Mutating a nanobody against antibiotic biosynthesis monooxygenase

The target was antibiotic biosynthesis monooxygenase from Hyphomicrobiales, possibly a single domain of it.

Target sequence: MSEKEHEQTGPIFAAIRRGKVKPGTAEEFAARVKAGALPAMKKMDGFKAYFLVAGAEDTIIAVSLFTNKAVAETSTQTLMPWIKENLGPLLASPTEAIDGEVIVSDTA

Starting nanobody, numbered sequentially along the chain: QVQLQESGGGLVQAGGSLRLSCAASGSISNINFMGWYRQAPGKQREFVAISGNMGTSYAGSVKGRFTISRDNAKNTVYLQMNSLEPEDTAVYYCNVDIGSTRYWGQGTQVTVSA

Here is the predicted structure of the unmutated complex.
């Protein structure tokens, strides 16, 4: 473990978006995330991790982790125009926002 | 109005390589993505690769074998296809996304013989 992890022990905040993609578009949605949104998020101060989860019936769940709530809010606002323009056309409906503090985390 | 012209398709033996090109012309501004799709006989058109302004992405079936690149000065996207397999046989279509609108080329045939 690096000394840098000890300096970043504050509460992690999760910005979660859940929705459905148009039928047959999940792979392209993921490709656009990898080619656009994810590189942009990696340049943001306080970005920690990103997970894009494909579920049944065209469900897509994006989980973004940030150092705190304020960073999560700023980062989300910064990305919103890009997301609407580049991911919006692949969505079947508007996404639901489900945000909160991470209260348990563990990695294997 | 945007026009796309693919080139570089052909017949190749398994294990071989091809390089596809696609030049975009016309009213070109705010290009978000350039990319490649393919359609094999009897199948739906499927994603192959895209190049965005900050990164690239590939379908799992081609990752490690295909490389997408672009020359922004020429509005041209390329697909380097190595280690080709018979399953890569398809018509390859290039596409350009400008804003929320996607434009398609006419396609170029790639045939990989066993």
């Amino acid at each position: 473990m690096s000394e840098k992890e000890h300096e970043q022990t504050g509460p992690i905040f999760a910005a979660i978006r859940r929705g459905k993609v148009k039928p047959g578009t999940a792979e392209e949605f993921a490709a656009r995330v990898k080619a656009g949104a994810l590189p942009a998020m990696k340049k943001m101060d306080g970005f920690k991790a990103y997970f894009l989860v494909a579920g049944a019936e065209d469900t897509i769940i994006a989980v973004s982790l940030f150092t705190n709530k304020a960073v999560a809010e700023t980062s989300t606002q910064t990305l919103m125009p890009w997301i609407k323009e580049n991911l919006g056309p692949l969505l079947a409906s508007p996404t639901e926002a489900i945000d909160g503090e991470v209260i348990v985390s563990d990695t294997a | 109005q945007v026009q796309l012209q693919e080139s570089g398709g052909g017949l190749v033996q398994a294990g071989g390589s091809l390089r596809l090109s696609c030049a975009a012309s016309g009213s070109i501004s705010n290009i978000n993505f350039m990319g490649w799709y393919r359609q094999a006989p009897g199948k739906q058109r499927e994603f192959v690769a895209i190049s965005g302004n900050m990164g690239t992405s590939y379908a799992g079936s081609v990752k490690g074998r295909f490389t997408i690149s672009r020359d922004n000065a020429k509005n041209t996207v390329y697909l380097q296809m190595n280690s080709l397999e018979p399953e890569d046989t398809a018509v390859y279509y290039c596409n350009v996304d400008i804003g929320s609108t996607r434009y398609w080329g006419q396609g170029t045939q790639v045939t990989v013989s066993a």

All structures and binding outcomes described here were predicted by computer, not measured.

Step 1. We begin with M to K at position 54, in the binder's CDR2, where methionine rested against the target's P39, A40 and K43. The variant scored below the starting design, which remained the current lead. No reliable binding pose emerged. Lysine probably suited this spot poorly, bringing a positive charge to a small nonpolar patch beside the target's own K43.

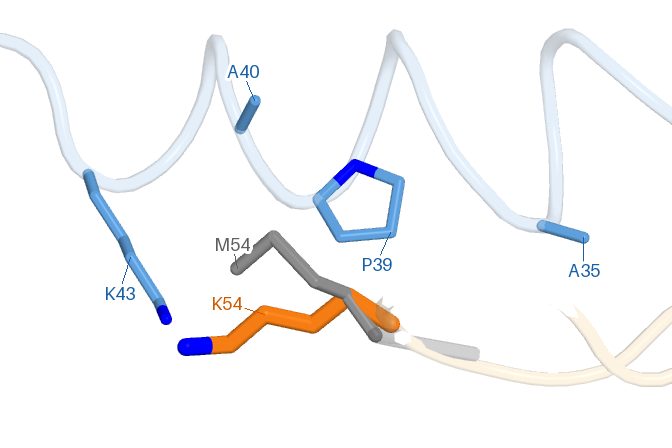
M to K at binder position 54, overlaid on the earlier pose near target P39, A40 and K43, with the old side chain gray, the new one orange and target residues blue. Throughout, dashed lines are the polar contacts of just the one model drawn; the text goes by what most predictions agree on, which may be fewer bonds.

Step 2. Two binder mutations came together: N to S at position 30, a CDR1 residue with no lasting target contact, and M to R at position 54, on the same P39 patch. The pair was inferior by the score and was dropped. Its placement was uncertain. A second positive residue at 54 fitted the charge explanation, although the serine could have contributed.

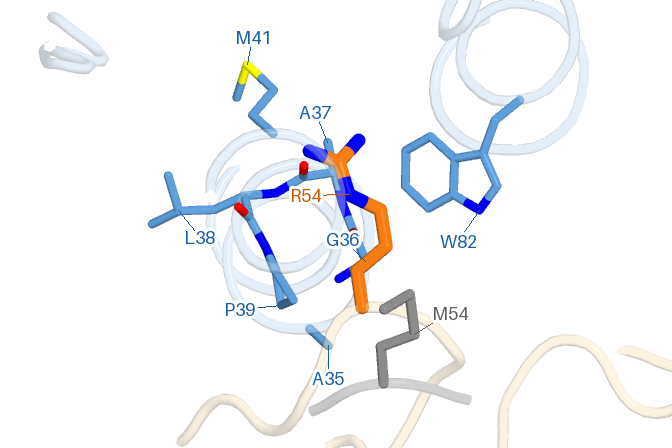
M to R at position 54, overlaid on the earlier pose near target L38, P39 and M41.

Step 3. Next came F to Y at position 33 in CDR1, with G to R at position 55 in CDR2. The phenylalanine lay against target R32, A35, W82 and N86, while the glycine made a backbone-to-backbone hydrogen bond with A35. This combination scored far below the current lead. With no dependable pose, the effects of the added hydroxyl and the added charge could not be separated.

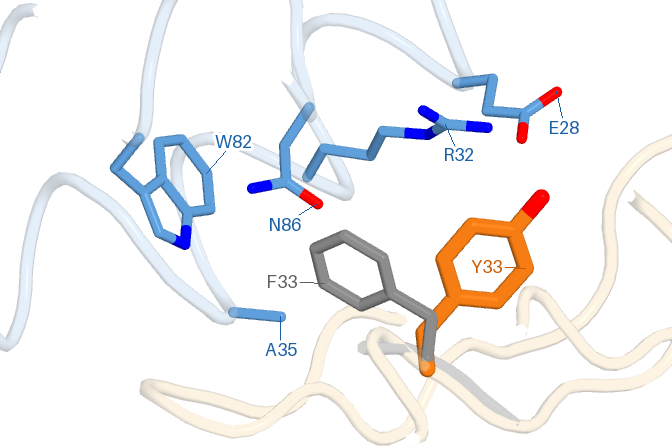
F to Y at position 33, overlaid on the earlier pose near target R32, A35, W82 and N86.

Step 4. The binder received S to A at position 57 in CDR2 and D to L at position 97 in CDR3. The serine touched target A31 and K34; the aspartate formed a salt bridge with R32 but sat near the like-charged E28. Together they were expected to hurt, and neither was kept. The model found no convincing pose. Both mutations removed polar groups beside charged target residues, which may have been the cost.

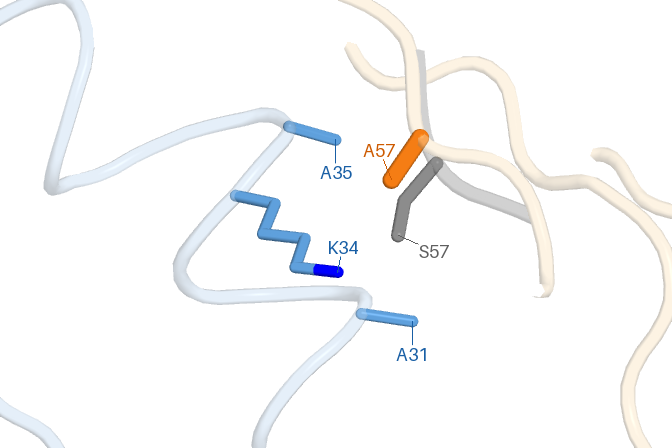
S to A at position 57, with target A31, K34 and A35.

Step 5. G to R at position 55 returned, now with A to S at position 59. The glycine had its backbone bond to target A35, and the alanine, also in CDR2, only grazed E27. The result was far inferior by the score, again without a trustworthy pose. Two large losses now shared arginine at 55, making it the suspect, perhaps through repulsion from target K34, though it was never tested alone.

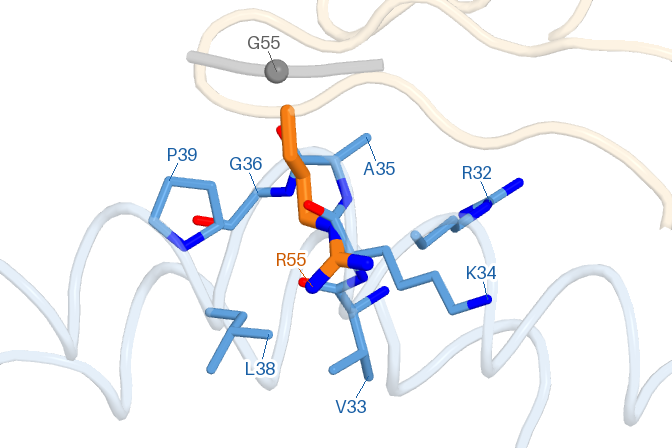
G to R at position 55, overlaid on the earlier pose near target K34, A35 and L38.

Step 6. This step combined M to A at position 34, a CDR1 residue without stable target contact, and M to W at position 54, which leaned on target P39, A40 and K43. It scored below the current lead, still the starting design. The complex could not be placed with confidence. Tryptophan may have been too bulky for the patch, or alanine may have left a cavity in the nanobody's core.

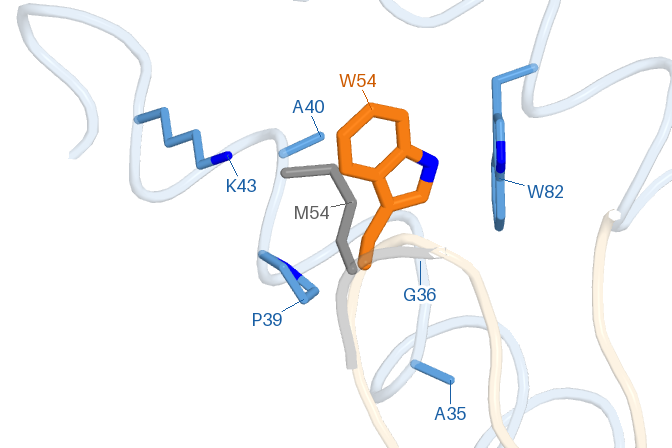
M to W at position 54, overlaid on the earlier pose near target P39, A40 and K43.

Step 7. A single CDR2 mutation, I to L at position 50, altered a residue nestled against target A31, R32 and A35. The score was essentially level, so isoleucine stayed. Leucine kept A31 and R32 and let go of A35. Apparently either branched hydrocarbon could cover this stretch of helix.

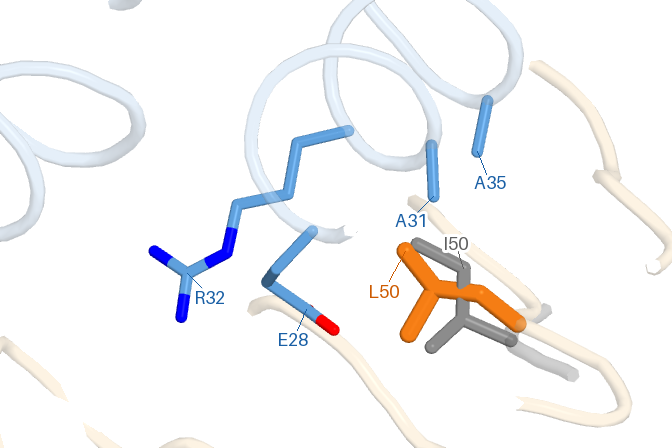
I to L at position 50, with target A31, R32 and A35.

Step 8. In CDR3, D to S at position 97 accompanied R to N at position 102. The aspartate paired with target R32 and the arginine with target E28, but each also lay near the other's partner, which shared its charge. The variant was superior by the score and became the current lead. The binder shifted on the target: its N102 hydrogen-bonded to N86, and its S97 brushed W82 and N86. In the framework, Y37 gained a hydrogen bond to target R32, and both Y37 and F47 settled against E28. Meanwhile, binder N32 lost N86 and binder F33 lost W82. Salt bridges offset by repulsion may have been worth little, with neutral residues allowing a better seating, but the credit belonged to the pair.

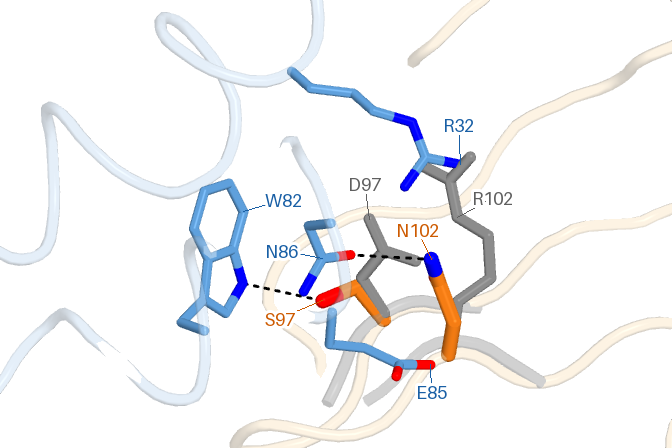
D to S at position 97 and R to N at position 102, with the old binder overlaid on the new pose near target R32, W82, E85 and N86.

Step 9. On that design we saw F to Y at position 33 and N to H at position 102. The phenylalanine now contacted target R32, A35 and G36, and the asparagine held its bond to N86. These mutations were expected to hurt and were set aside. Tyrosine touched A35, G36 and W82, leaving R32, and both new residues hydrogen-bonded to N86, against which histidine also pressed. Those contacts gave no clear explanation for the loss.

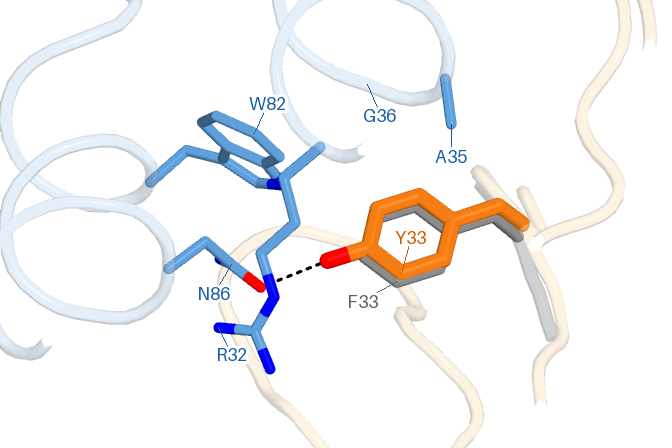
F to Y at position 33, with target R32, A35, G36, W82 and N86.

Step 10. M to F at position 54 was paired with S to L at position 100 in CDR3. The methionine spanned target L38, P39 and K42, and the serine skimmed P81, W82, E85 and N86. The variant scored far below the current lead. Phenylalanine retained only P39, and leucine made just glancing contact with W82 and E85, although binder F33 picked up W82 and binder I50 picked up R32. A rigid ring may have followed the helix less well than flexible methionine, but leucine could share the blame.

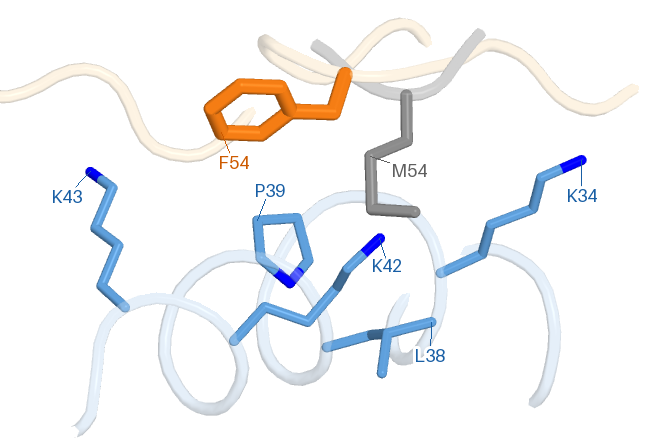
M to F at position 54, with target L38, P39 and K42.

Step 11. Then came G to Y at position 55, alone. In the shifted pose, this glycine had no persistent contact with the target. Tyrosine scored above it and was carried into the current lead. The new side chain lay against target K34 and L38, while binder M54 gave up L38 and binder F33 regained W82. An uncharged ring can cover both a leucine and the hydrocarbon stem of a lysine, so the gain probably came from burying more of that surface.

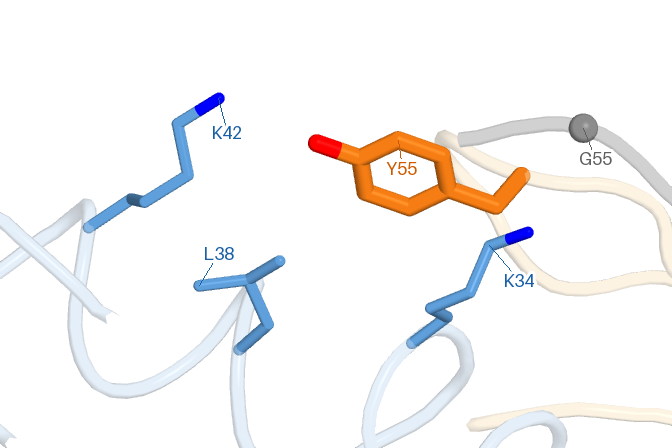
G to Y at position 55, with target K34, L38 and K42.

Step 12. F to Y at position 33 appeared again, this time with S to N at position 97. The phenylalanine touched target R32, A35 and W82, and the serine now hydrogen-bonded to W82. The pair was expected to help, and both joined the current lead. Tyrosine covered A35, G36 and W82, and asparagine bonded to both W82 and N86. Binder S57 gained a hydrogen bond to target K34, and binder S100 gained bonds to the W82 backbone and, through its own backbone, to N86. In exchange, the binder's N95 lost its bond to R32, its N102 a backbone bond to E85, and its S100 contact with P81. The richer network around W82 and N86 was a plausible cause. Tyrosine at 33 had featured in two losses, so its own contribution remained unclear.

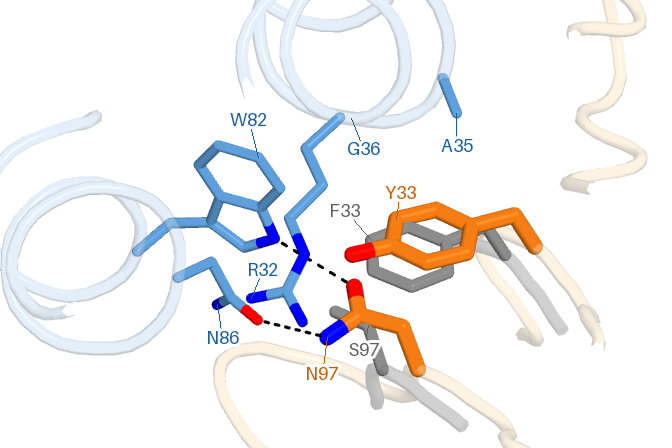
F to Y at position 33 and S to N at position 97, with target A35, G36, W82 and N86.

Step 13. Two CDR3 mutations followed, N to Q at position 97 and N to Y at position 102. Both asparagines hydrogen-bonded to target N86, and the first also to W82. By the score, the variant was far inferior to the current lead. No credible pose was found. Hydrogen bonds depend closely on distance and angle, and either longer side chain may have overshot its partner.

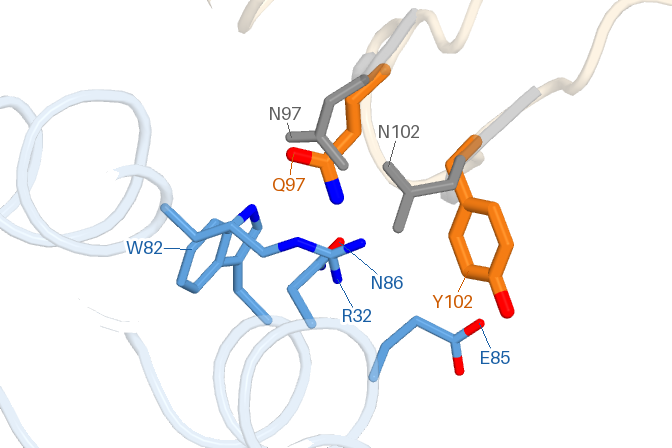
N to Q at position 97 and N to Y at position 102, overlaid on the earlier pose near target W82, E85 and N86.

Step 14. Here the mutations were A to I at position 59, which scarcely reached target E27, and S to T at position 100, which held the bonds to the W82 backbone and N86. They were expected to hurt greatly and were discarded. Isoleucine still only grazed E27. Threonine lay against P81, W82 and E85 and kept the N86 bond; the W82 bond disappeared, though binder G99 made one through its backbone. In CDR2, M54 lost target P39 and K42, and S57 lost its bond to K34. That loosening may explain the drop, though either mutation could have caused it.

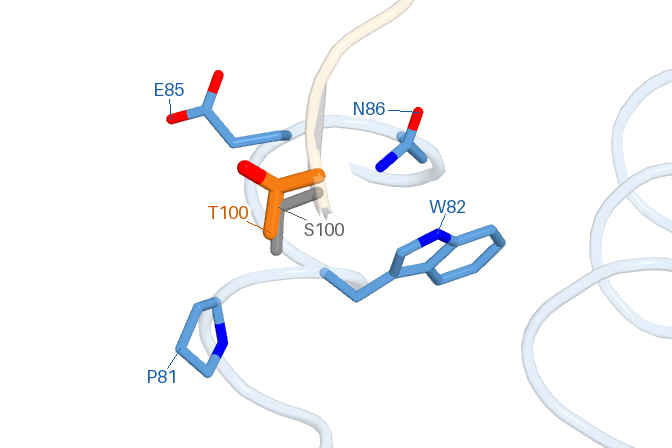
S to T at position 100, with target P81, W82, E85 and N86.

Step 15. T to V at position 101 changed a CDR3 residue that stayed clear of the target. The variant scored about even with the current lead, which stood. Valine made no lasting contact either, and neighbouring S100 lost its bond to the target's W82 backbone. That single bond therefore seemed dispensable.

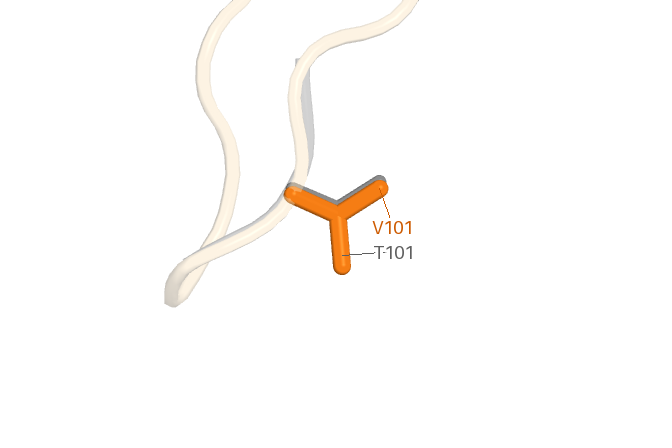
T to V at position 101, with no target residue near enough to draw.

Step 16. Within CDR2, G to Y at position 52 came with Y to L at position 55. The glycine was only just in reach of target A35, and the tyrosine covered K34 and L38. This design scored far below the current lead and had no reliable pose. A ring at 52 may have crowded the helix or distorted the loop, and leucine at 55 may have offered too little surface.

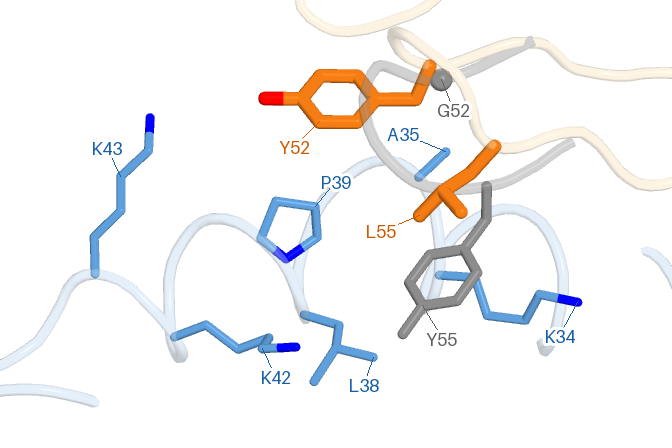
G to Y at position 52 and Y to L at position 55, overlaid on the earlier pose near target K34, A35 and L38.

Step 17. S to R at position 100 replaced the serine bonded to the target's W82 backbone and N86. The two designs were roughly tied by the score, and serine was retained. Arginine lay along P81, W82 and E85, formed a salt bridge with E85 and kept the backbone bond to N86. Binder G99 bonded to W82 as serine's bond vanished. An exposed salt bridge competes with water, which may be why it added no clear benefit.

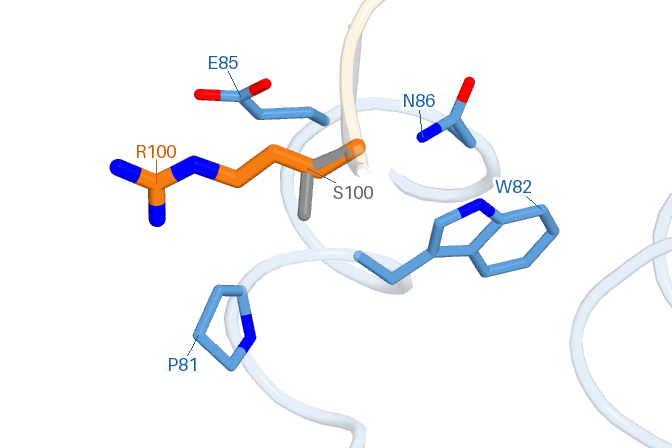
S to R at position 100, with target P81, W82, E85 and N86.

The best design overall came from step 12. It carried Y33, Y55, N97 and N102, scored far above the start and had a confidently predicted interface.

Final sequence: QVQLQESGGGLVQAGGSLRLSCAASGSISNINYMGWYRQAPGKQREFVAISGNMYTSYAGSVKGRFTISRDNAKNTVYLQMNSLEPEDTAVYYCNVNIGSTNYWGQGTQVTVSA

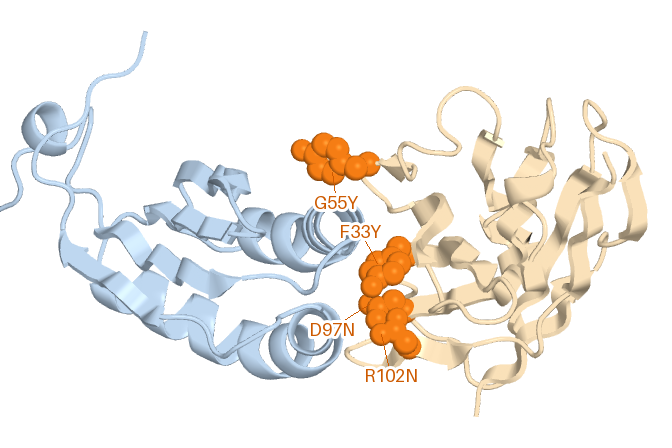
The final complex, with the target pale blue, the binder pale orange and side chains differing from the start as orange spheres.

So what did this target want? Along its helical surface from E27 to K42, the predictions favored aromatic and nonpolar cover: binder F47 on E27, E28 and A31, I50 (or leucine) on A31, Y55 on K34 and L38, and a flexible M54 on P39 and K42. Binder Y33 bridged A35 and G36 to W82. Hydrogen bonds accompanied this packing, from binder Y37 to E28 and R32, from S57 to K34, and from the G60 backbone to E27.

At target W82 and N86, the predictions favored short, neutral hydrogen-bonding residues in CDR3, with asparagine at 97 and 102. Position 100 accepted serine or arginine, and 101 threonine or valine.

They argued against lysine at 54 and, less directly, against arginine at 54 or 55, rings at 52 or 54, larger replacements for the two asparagines, and the original charged pair at 97 and 102. Those latter cautions rested on paired mutations, so they held more firmly for the combinations than for any single residue.